# Mutating a minibinder against a Zixibacteria response regulatory protein

The target is a response regulatory domain-containing protein from unclassified candidate division Zixibacteria.

Target sequence: MDSILIVDDEEYILELYQKELRDEGYEVKLARNNAEALKMAEKENINLVVLDIKLSGEEDGLQTLTELKKQNKDLPVILNSGYSTYKNNFQTWLADAYLVKSSNLSELKNKIHSLLSR

Starting binder sequence: QSERERARERLRFLRRRANELFDYVSDFIERRDNDDDDDDDDEDEREARALIDVLEIFREKFRDFERRYPDLNINLDYYFDRFDYFLDILQ

Folding the sequences together gives this model.
């Protein structure tokens, strides 16, 4: 069973994504900030990360992406953003997919399946 | 055959992204070298460090491709030379 880490500081996102992805048969773990995400990715068996670019305060999810890839360059990371404007930032080029947040999770589920089937 | 087709597709993607990155880094270096505005020094240092990280990760992606597909006998020295060149300048 594949384990997915959701990194977002918005509780409703965490709750919605956990429910929807567990219903797909995944184990789901949650992190609310950079430090939690990096610790869990290092210490636990995480197969894919869904990462919000804008974390609470001034924390930048793009730095989290870079650090995750420094830990494990093969770990799939999907960026999940409220904005499309970050797509041209060179740091986003480390990500395996860039998705704009939506209440319809079909695109996210499809991308997770695709990346984990590789 | 199918595996070779997937490998060639991955290499085209890696090459395209690397070339975009090289262009970006070259422009950054040129702007930094020609910029008289001292107020940007801290921001330039942070961006340089981020570029170093991205360059190192992409260089390793090329090394992994080489290890995974030795039978393709593709010469990637141009890319390794460009990664090393930019990393020397930025570090």
């Amino acid at each position: 069973m594949d384990s997915i880490l959701i990194v977002d500081d918005e509780e409703y996102i965490l709750e919605l994504y956990q429910k929807e992805l567990r219903d797909e048969g995944y184990e789901v773990k949650l992190a609310r900030n950079n430090a939690e995400a990096l610790k869990m990715a290092e210490k636990e068996n995480i197969n894919l990360v869904v990462l919000d670019i804008k974390l609470s305060g001034e924390e930048d999810g793009l730095q989290t992406l870079t650090e995750l890839k420094k830990q494990n360059k093969d770990l799939p990371v999907i960026l999940n953003s409220g904005y499309s404007t970050y797509k041209n930032n060179f740091q986003t080029w480390l990500a395996d997919a860039y998705l704009v947040k939506s209440s319809n999770l079909s695109e996210l589920k499809n991308k997770i399946h695709s990346l984990l089937s590789r | 055959q199918s595996e070779r087709e997937r490998a060639r597709e991955r290499l085209r993607f890696l090459r395209r992204r690397a070339n975009e990155l090289f262009d970006y880094v070259s422009d950054f270096i040129e702007r930094r070298d020609n910029d008289d505005d001292d107020d940007d020094d801290d921001e330039d240092e942070r961006e340089a460090r981020a570029l170093i990280d991205v360059l190192e990760i992409f260089r390793e992606k090329f090394r992994d491709f080489e290890r995974r597909y030795p039978d393709l006998n593709i010469n990637l020295d141009y890319y390794f030379d460009r990664f090393d060149y930019f990393l020397d300048i930025l570090q």

All structures and outcomes here are computed predictions, and none has been tested by experiment.

## Step 1: E47S and V54Q

Q: What happens when binder helix 2 takes E47S and V54Q?

A: Predicted binding is greatly reduced. In the starting design, E47 rests against target F90, and V54 touches target F90 and L94. The variant has no reliable modelled pose. A polar glutamine probably suits those hydrophobic side chains poorly, though the two mutations are not separated. The starting sequence remains the working design.

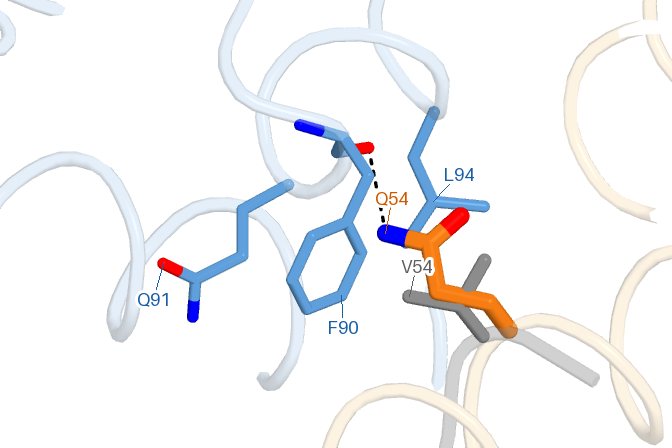
Binder V54Q near target F90, Q91 and L94, with the old side chain gray, the new one orange and target residues blue. Only one of the repeated predictions is pictured each time, with dashes for its possible hydrogen bonds; the text follows the consensus of the predictions, so the two can differ.

## Step 2: A50L

Q: How does A50L, on helix 2, fare by itself?

A: It is disfavored by the calculation and dropped. The binder's small A50 sits against target F90, and with leucine there the binder cannot be placed with confidence. A plausible reading is that the helix lies too close to the target here to take a larger side chain comfortably.

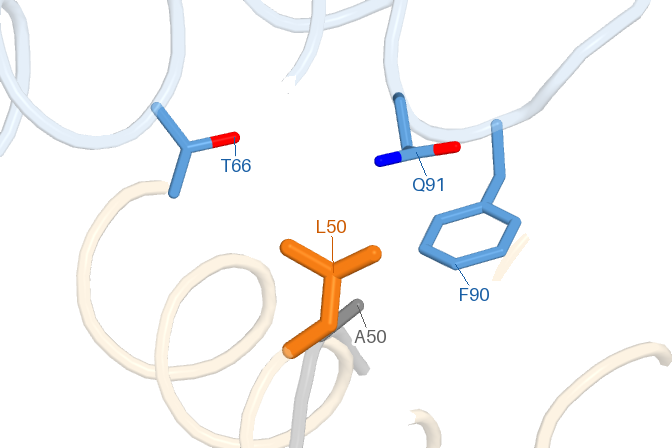
Binder A50L beside target T66, F90 and Q91.

## Step 3: R17W, V54L and D64W

Q: What is the effect of R17W on helix 1, with V54L and D64W on helix 2?

A: Predicted affinity decreases sharply, so the working design stands. Originally, binder R17 lies against target W93, V54 meets target F90 and L94, and D64 forms a salt bridge with target K73. No dependable pose emerges for the variant. Added bulk may spoil the fit, but no single mutation can be blamed.

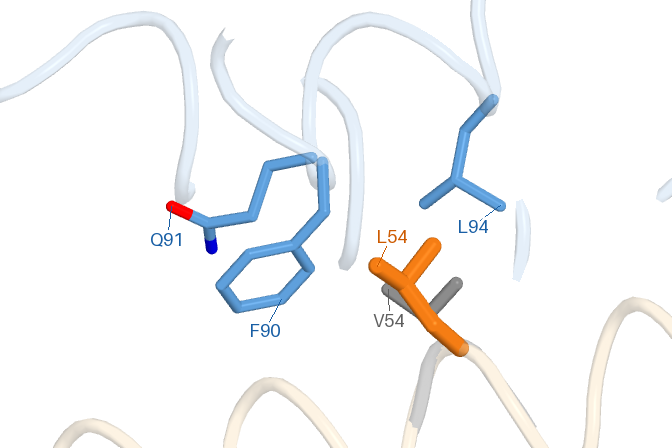
Binder V54L, with the variant laid onto the earlier design's pose, near target F90, Q91 and L94.

## Step 4: E20Y and L51V

Q: What follows from pairing E20Y on helix 1 with L51V on helix 2?

A: Predicted binding is essentially unchanged, and neither mutation is kept. Y20 still touches target W93, and V51 still touches target F90. Among the shifts elsewhere, binder R17 gains a hydrogen bond to the target W93 backbone, while binder E47 loses contact with F90. Both substitutions seem tolerated, perhaps because each keeps its aromatic partner.

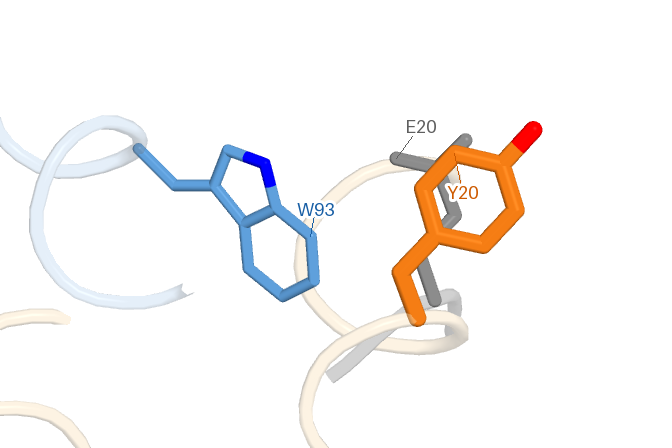
Binder E20Y next to target W93.

## Step 5: L21G, E47Q and A50V

Q: How does the binder respond to L21G on helix 1, plus E47Q and A50V on helix 2?

A: It is predicted to bind far worse, and the set is discarded. In the working design, L21 contacts target W93, while E47 and A50 contact target F90. The variant's placement is uncertain. Glycine removes a hydrophobic side chain and tends to weaken helices, and valine may crowd position 50, so either could contribute.

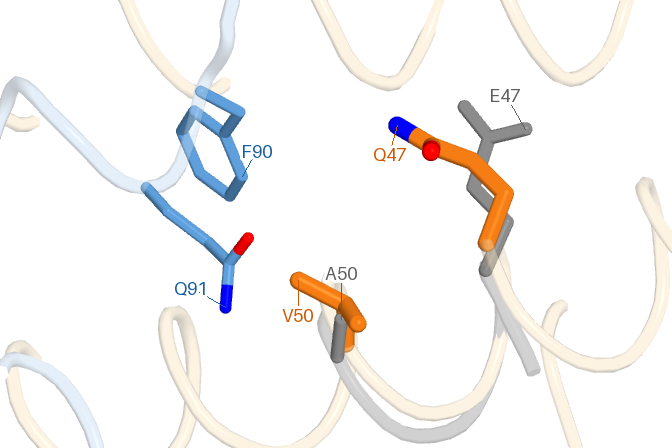
Binder A50V and E47Q near target F90 and Q91.

## Step 6: E20K

Q: What does the charge reversal E20K do on helix 1?

A: Predicted binding is improved, and E20K enters the working design. Lysine lies against target W93, as glutamate does. The new contacts come from its binder neighbors: R17 hydrogen-bonds to the backbone of target W93 and A95, and Y24 now reaches W93. Lysine's long, positively charged side chain may suit the electron-rich tryptophan ring better than a carboxylate, letting helix 1 settle against it.

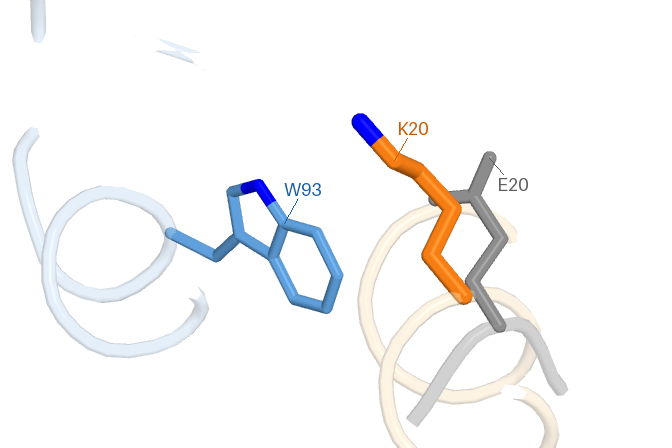
Binder E20K next to target W93.

## Step 7: K20Y, L21G and E60M

Q: What comes of K20Y and L21G on helix 1, together with E60M on helix 2?

A: The predicted effect is strongly negative, and nothing is adopted. Binder K20 and L21 both touch target W93 beforehand, and E60 touches target K73. Afterward, the pose is too uncertain to read. L21G also appears in step 5, which makes the missing leucine a reasonable suspect, although it is not isolated in either case.

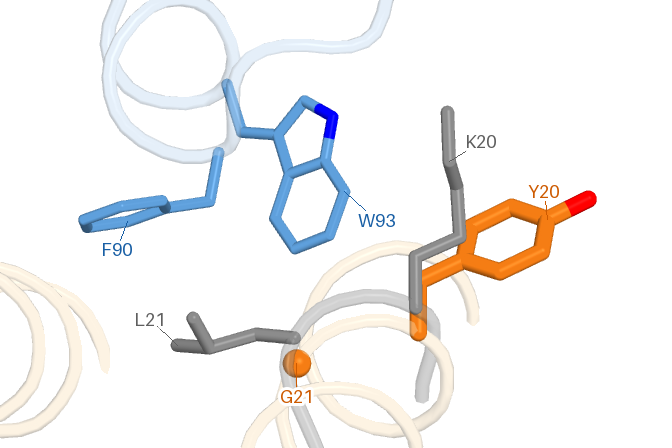
Binder K20Y and L21G near target F90 and W93.

## Step 8: R17Q

Q: How does R17Q, on helix 1, compare with the working design?

A: Predicted affinity stays about level, so arginine remains. Binder R17 leans on target W93 and hydrogen-bonds to the backbone of W93 and A95, whereas glutamine keeps only the bond to W93. This suggests that neither the positive charge nor the bond to A95 is essential.

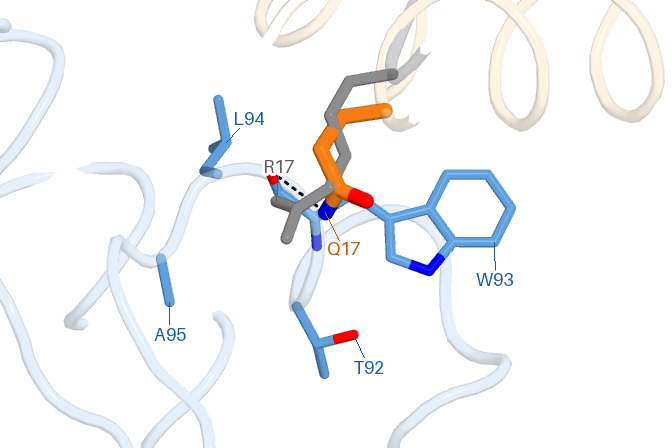
Binder R17Q beside target T92, W93, L94 and A95.

## Step 9: E47K

Q: What does the charge reversal E47K do on helix 2?

A: The predicted effect is roughly neutral, and E47 is retained. Glutamate and lysine both rest against target F90. The contact probably uses the hydrocarbon stretch that the two side chains share, with the terminal charge mattering little.

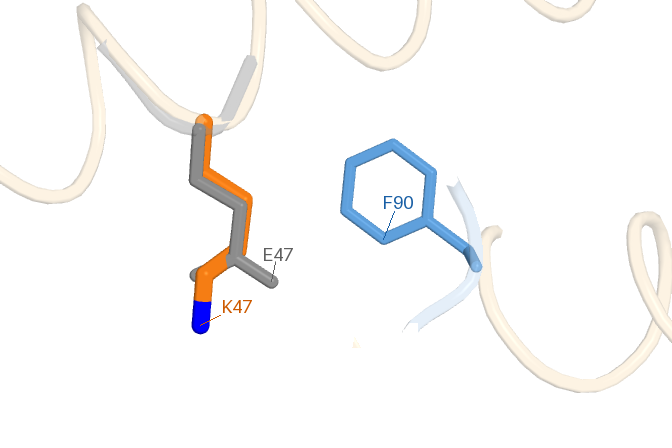
Binder E47K next to target F90.

## Step 10: R17W

Q: What happens when helix 1 takes R17W alone?

A: The variant is predicted to bind worse and is set aside. Tryptophan still touches target W93 but makes neither of arginine's hydrogen bonds to the target backbone. That loss need not be the cause, since a broad, rigid ring may simply fit here less well than a flexible chain such as arginine or glutamine.

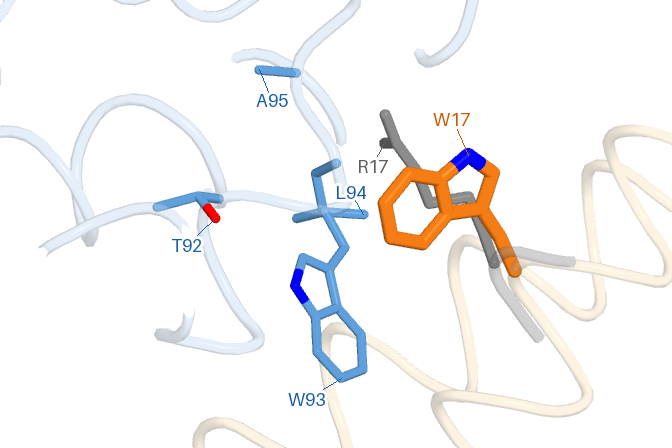
Binder R17W beside target T92, W93, L94 and A95.

## Step 11: I57D and D64Q

Q: How do I57D and D64Q, both on helix 2, fare together?

A: The pair is heavily disfavored by the calculation and is not kept. Binder I57 nestles against target K69, K70 and L94, and D64 pairs with target K73. The variant yields no trustworthy pose. Aspartate might seem a match for the lysines, but position 57 probably needs to cover their hydrocarbon stems and L94. The share due to D64Q is unknown.

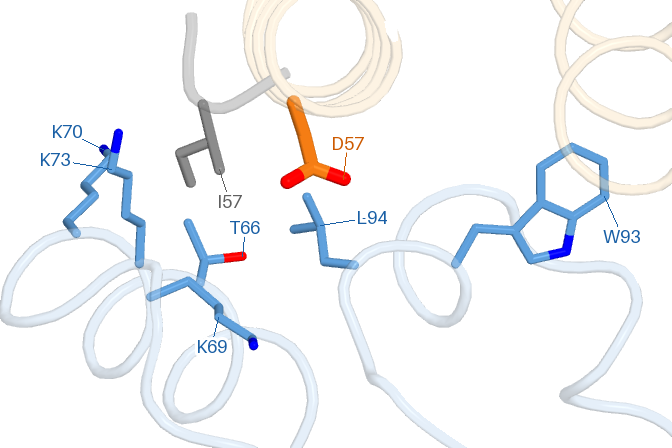
Binder I57D among target residues including K69, K70 and L94.

## Step 12: L21A, L51R and V54A

Q: What results from L21A on helix 1, with L51R and V54A on helix 2?

A: Predicted affinity decreases steeply, leaving the working design as it is. Between them, the original side chains contact target W93, F90 and L94, and without them the binder finds no convincing pose. Shrinking two hydrophobic residues and charging a third likely strips the cover from this patch, though the individual costs cannot be separated.

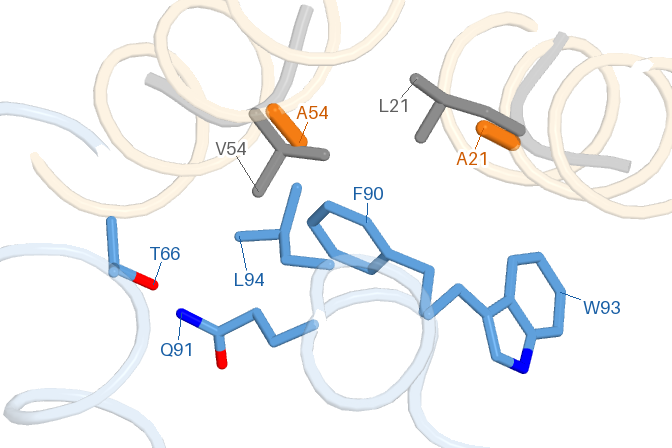
Binder V54A and L21A near target residues including F90, W93 and L94.

## Step 13: R6W, I57Y and F58Y

Q: What is the effect of R6W on helix 1, with I57Y and F58Y on helix 2?

A: Predicted binding is about the same, and the mutations are not carried forward. Binder position 6 has no consistent target contact in either form. Y57 keeps target K69 and L94 but trades K70 for K73. Y58 stays on target W93 and adds a hydrogen bond to its backbone, while losing L94. Elsewhere, binder K61 gains a salt bridge with target D74, and helix 1 gives up some contacts. Gains and losses may cancel.

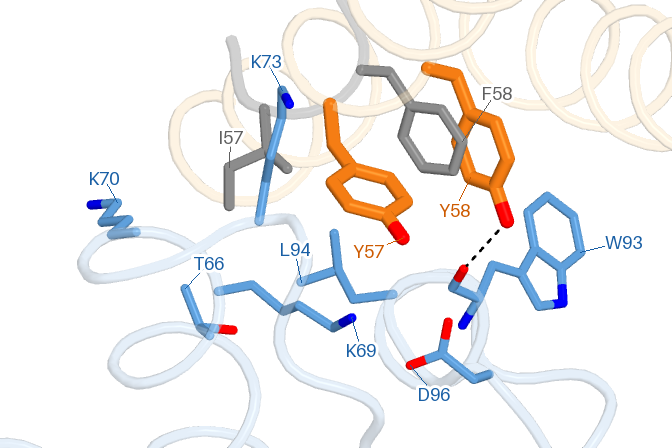
Binder I57Y and F58Y among target residues including K69, K73, W93 and L94.

## Step 14: R6K and D53E

Q: What follows from R6K on helix 1 and D53E on helix 2?

A: The calculation shows no real preference, so the working design holds. Binder position 6 still makes no steady contact with the target. Like aspartate, E53 touches target T66, forms a salt bridge with K70 and sits near the like-charged E67. Either acid appears to serve.

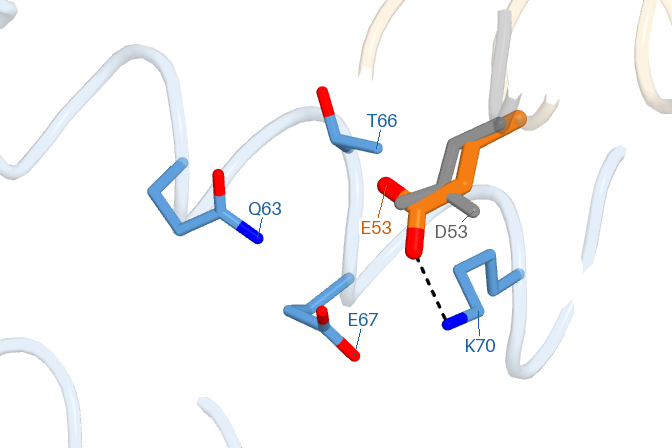
Binder D53E beside target Q63, T66, E67 and K70.

## Step 15: R6H, A50L and D53F

Q: How does the binder respond to R6H on helix 1, plus A50L and D53F on helix 2?

A: Predicted binding is reduced by a wide margin, and all three are dropped. H6 has no lasting target contact. L50 reaches target Q91 as well as F90, and F53 adds contacts with target K69 and L94 but loses the salt bridge to K70. Meanwhile, binder R17 loses its hydrogen bonds to the target backbone, and binder Y24 leaves target W93. Extra bulk on helix 2 may lever helix 1 out of position. A50L is already disfavored alone in step 2, so the cost of D53F is unclear.

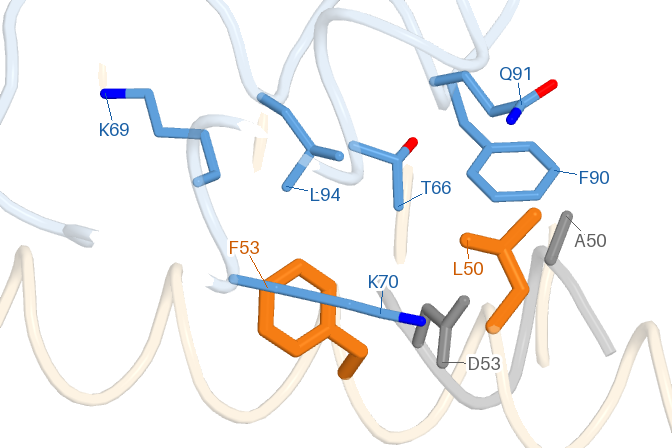
Binder D53F and A50L near target T66, K69, K70, F90, Q91 and L94.

## Step 16: E60D and K61V

Q: What comes of the neighboring helix 2 mutations E60D and K61V?

A: Predicted affinity increases, and both join the working design. D60 keeps glutamate's contact with target K73. Binder K61 hydrogen-bonds to the K73 backbone but sits close to the positive target K69, whereas valine simply rests against K73. Relief of charge repulsion plausibly outweighs the lost hydrogen bond, although E60D may also contribute.

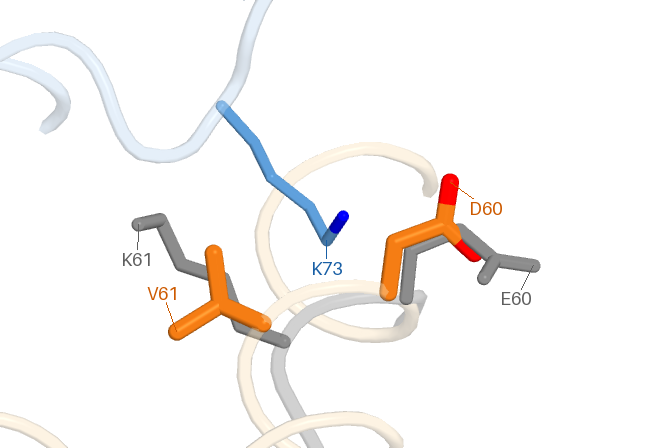
Binder K61V and E60D next to target K73.

## Step 17: R17M, D60A and D64S

Q: What happens with R17M on helix 1, plus D60A and D64S on helix 2?

A: The combination is favored by the calculation and becomes the working design. M17 lies against target W93 without arginine's hydrogen bonds, and A60 still touches target K73. S64 gives up the salt bridge to K73 but stays in contact with it, and it hydrogen-bonds to target D74, which the former aspartate probably repels. Binder R10 and F13 also gain contacts with target R118 and D96, respectively. Removing negative charge near D74 may help, but the credit belongs to the set.

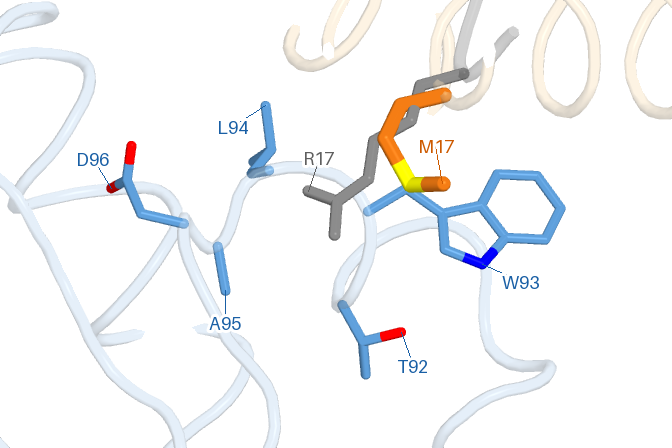
Binder R17M beside target T92, W93, L94, A95 and D96.

## The resulting design

The best design comes from step 17 and is predicted to bind far better than the start, with a confidently modelled interface. Its net mutations are R17M, E20K, E60A, K61V and D64S.

Final binder sequence: QSERERARERLRFLRRMANKLFDYVSDFIERRDNDDDDDDDDEDEREARALIDVLEIFRAVFRSFERRYPDLNINLDYYFDRFDYFLDILQ

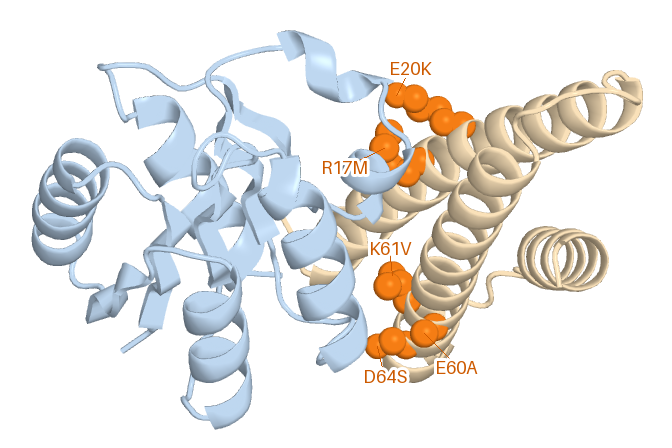
The whole final complex, with the target pale blue, the binder pale orange and side chains that differ from the start as orange spheres.

## What this target wants from a binder

The predictions favor hydrophobic cover for target F90, W93 and L94, supplied by binder L21, Y24, A50, L51, V54, I57 and F58. Alanine is preferred to leucine at position 50, while valine at 51 and tyrosines at 57 and 58 are tolerated in the combinations tried. Every variant that shrinks L21, replaces V54, or puts a charge at 51 or 57 is strongly disfavored, though each carries other mutations too.

Beside target W93, the predictions favor lysine over glutamate at binder position 20, the only gain traced to a single mutation. Position 17 accepts flexible arginine, glutamine or methionine, but tryptophan is best avoided. Near target F90, binder position 47 takes either charge.

Along the target's charged stretch, either acid at binder position 53 pairs with target K70. At binder positions 60, 61 and 64, the favored combinations lead to small, uncharged side chains that touch target K73 without placing a positive charge near target K69 or a negative one near target D74.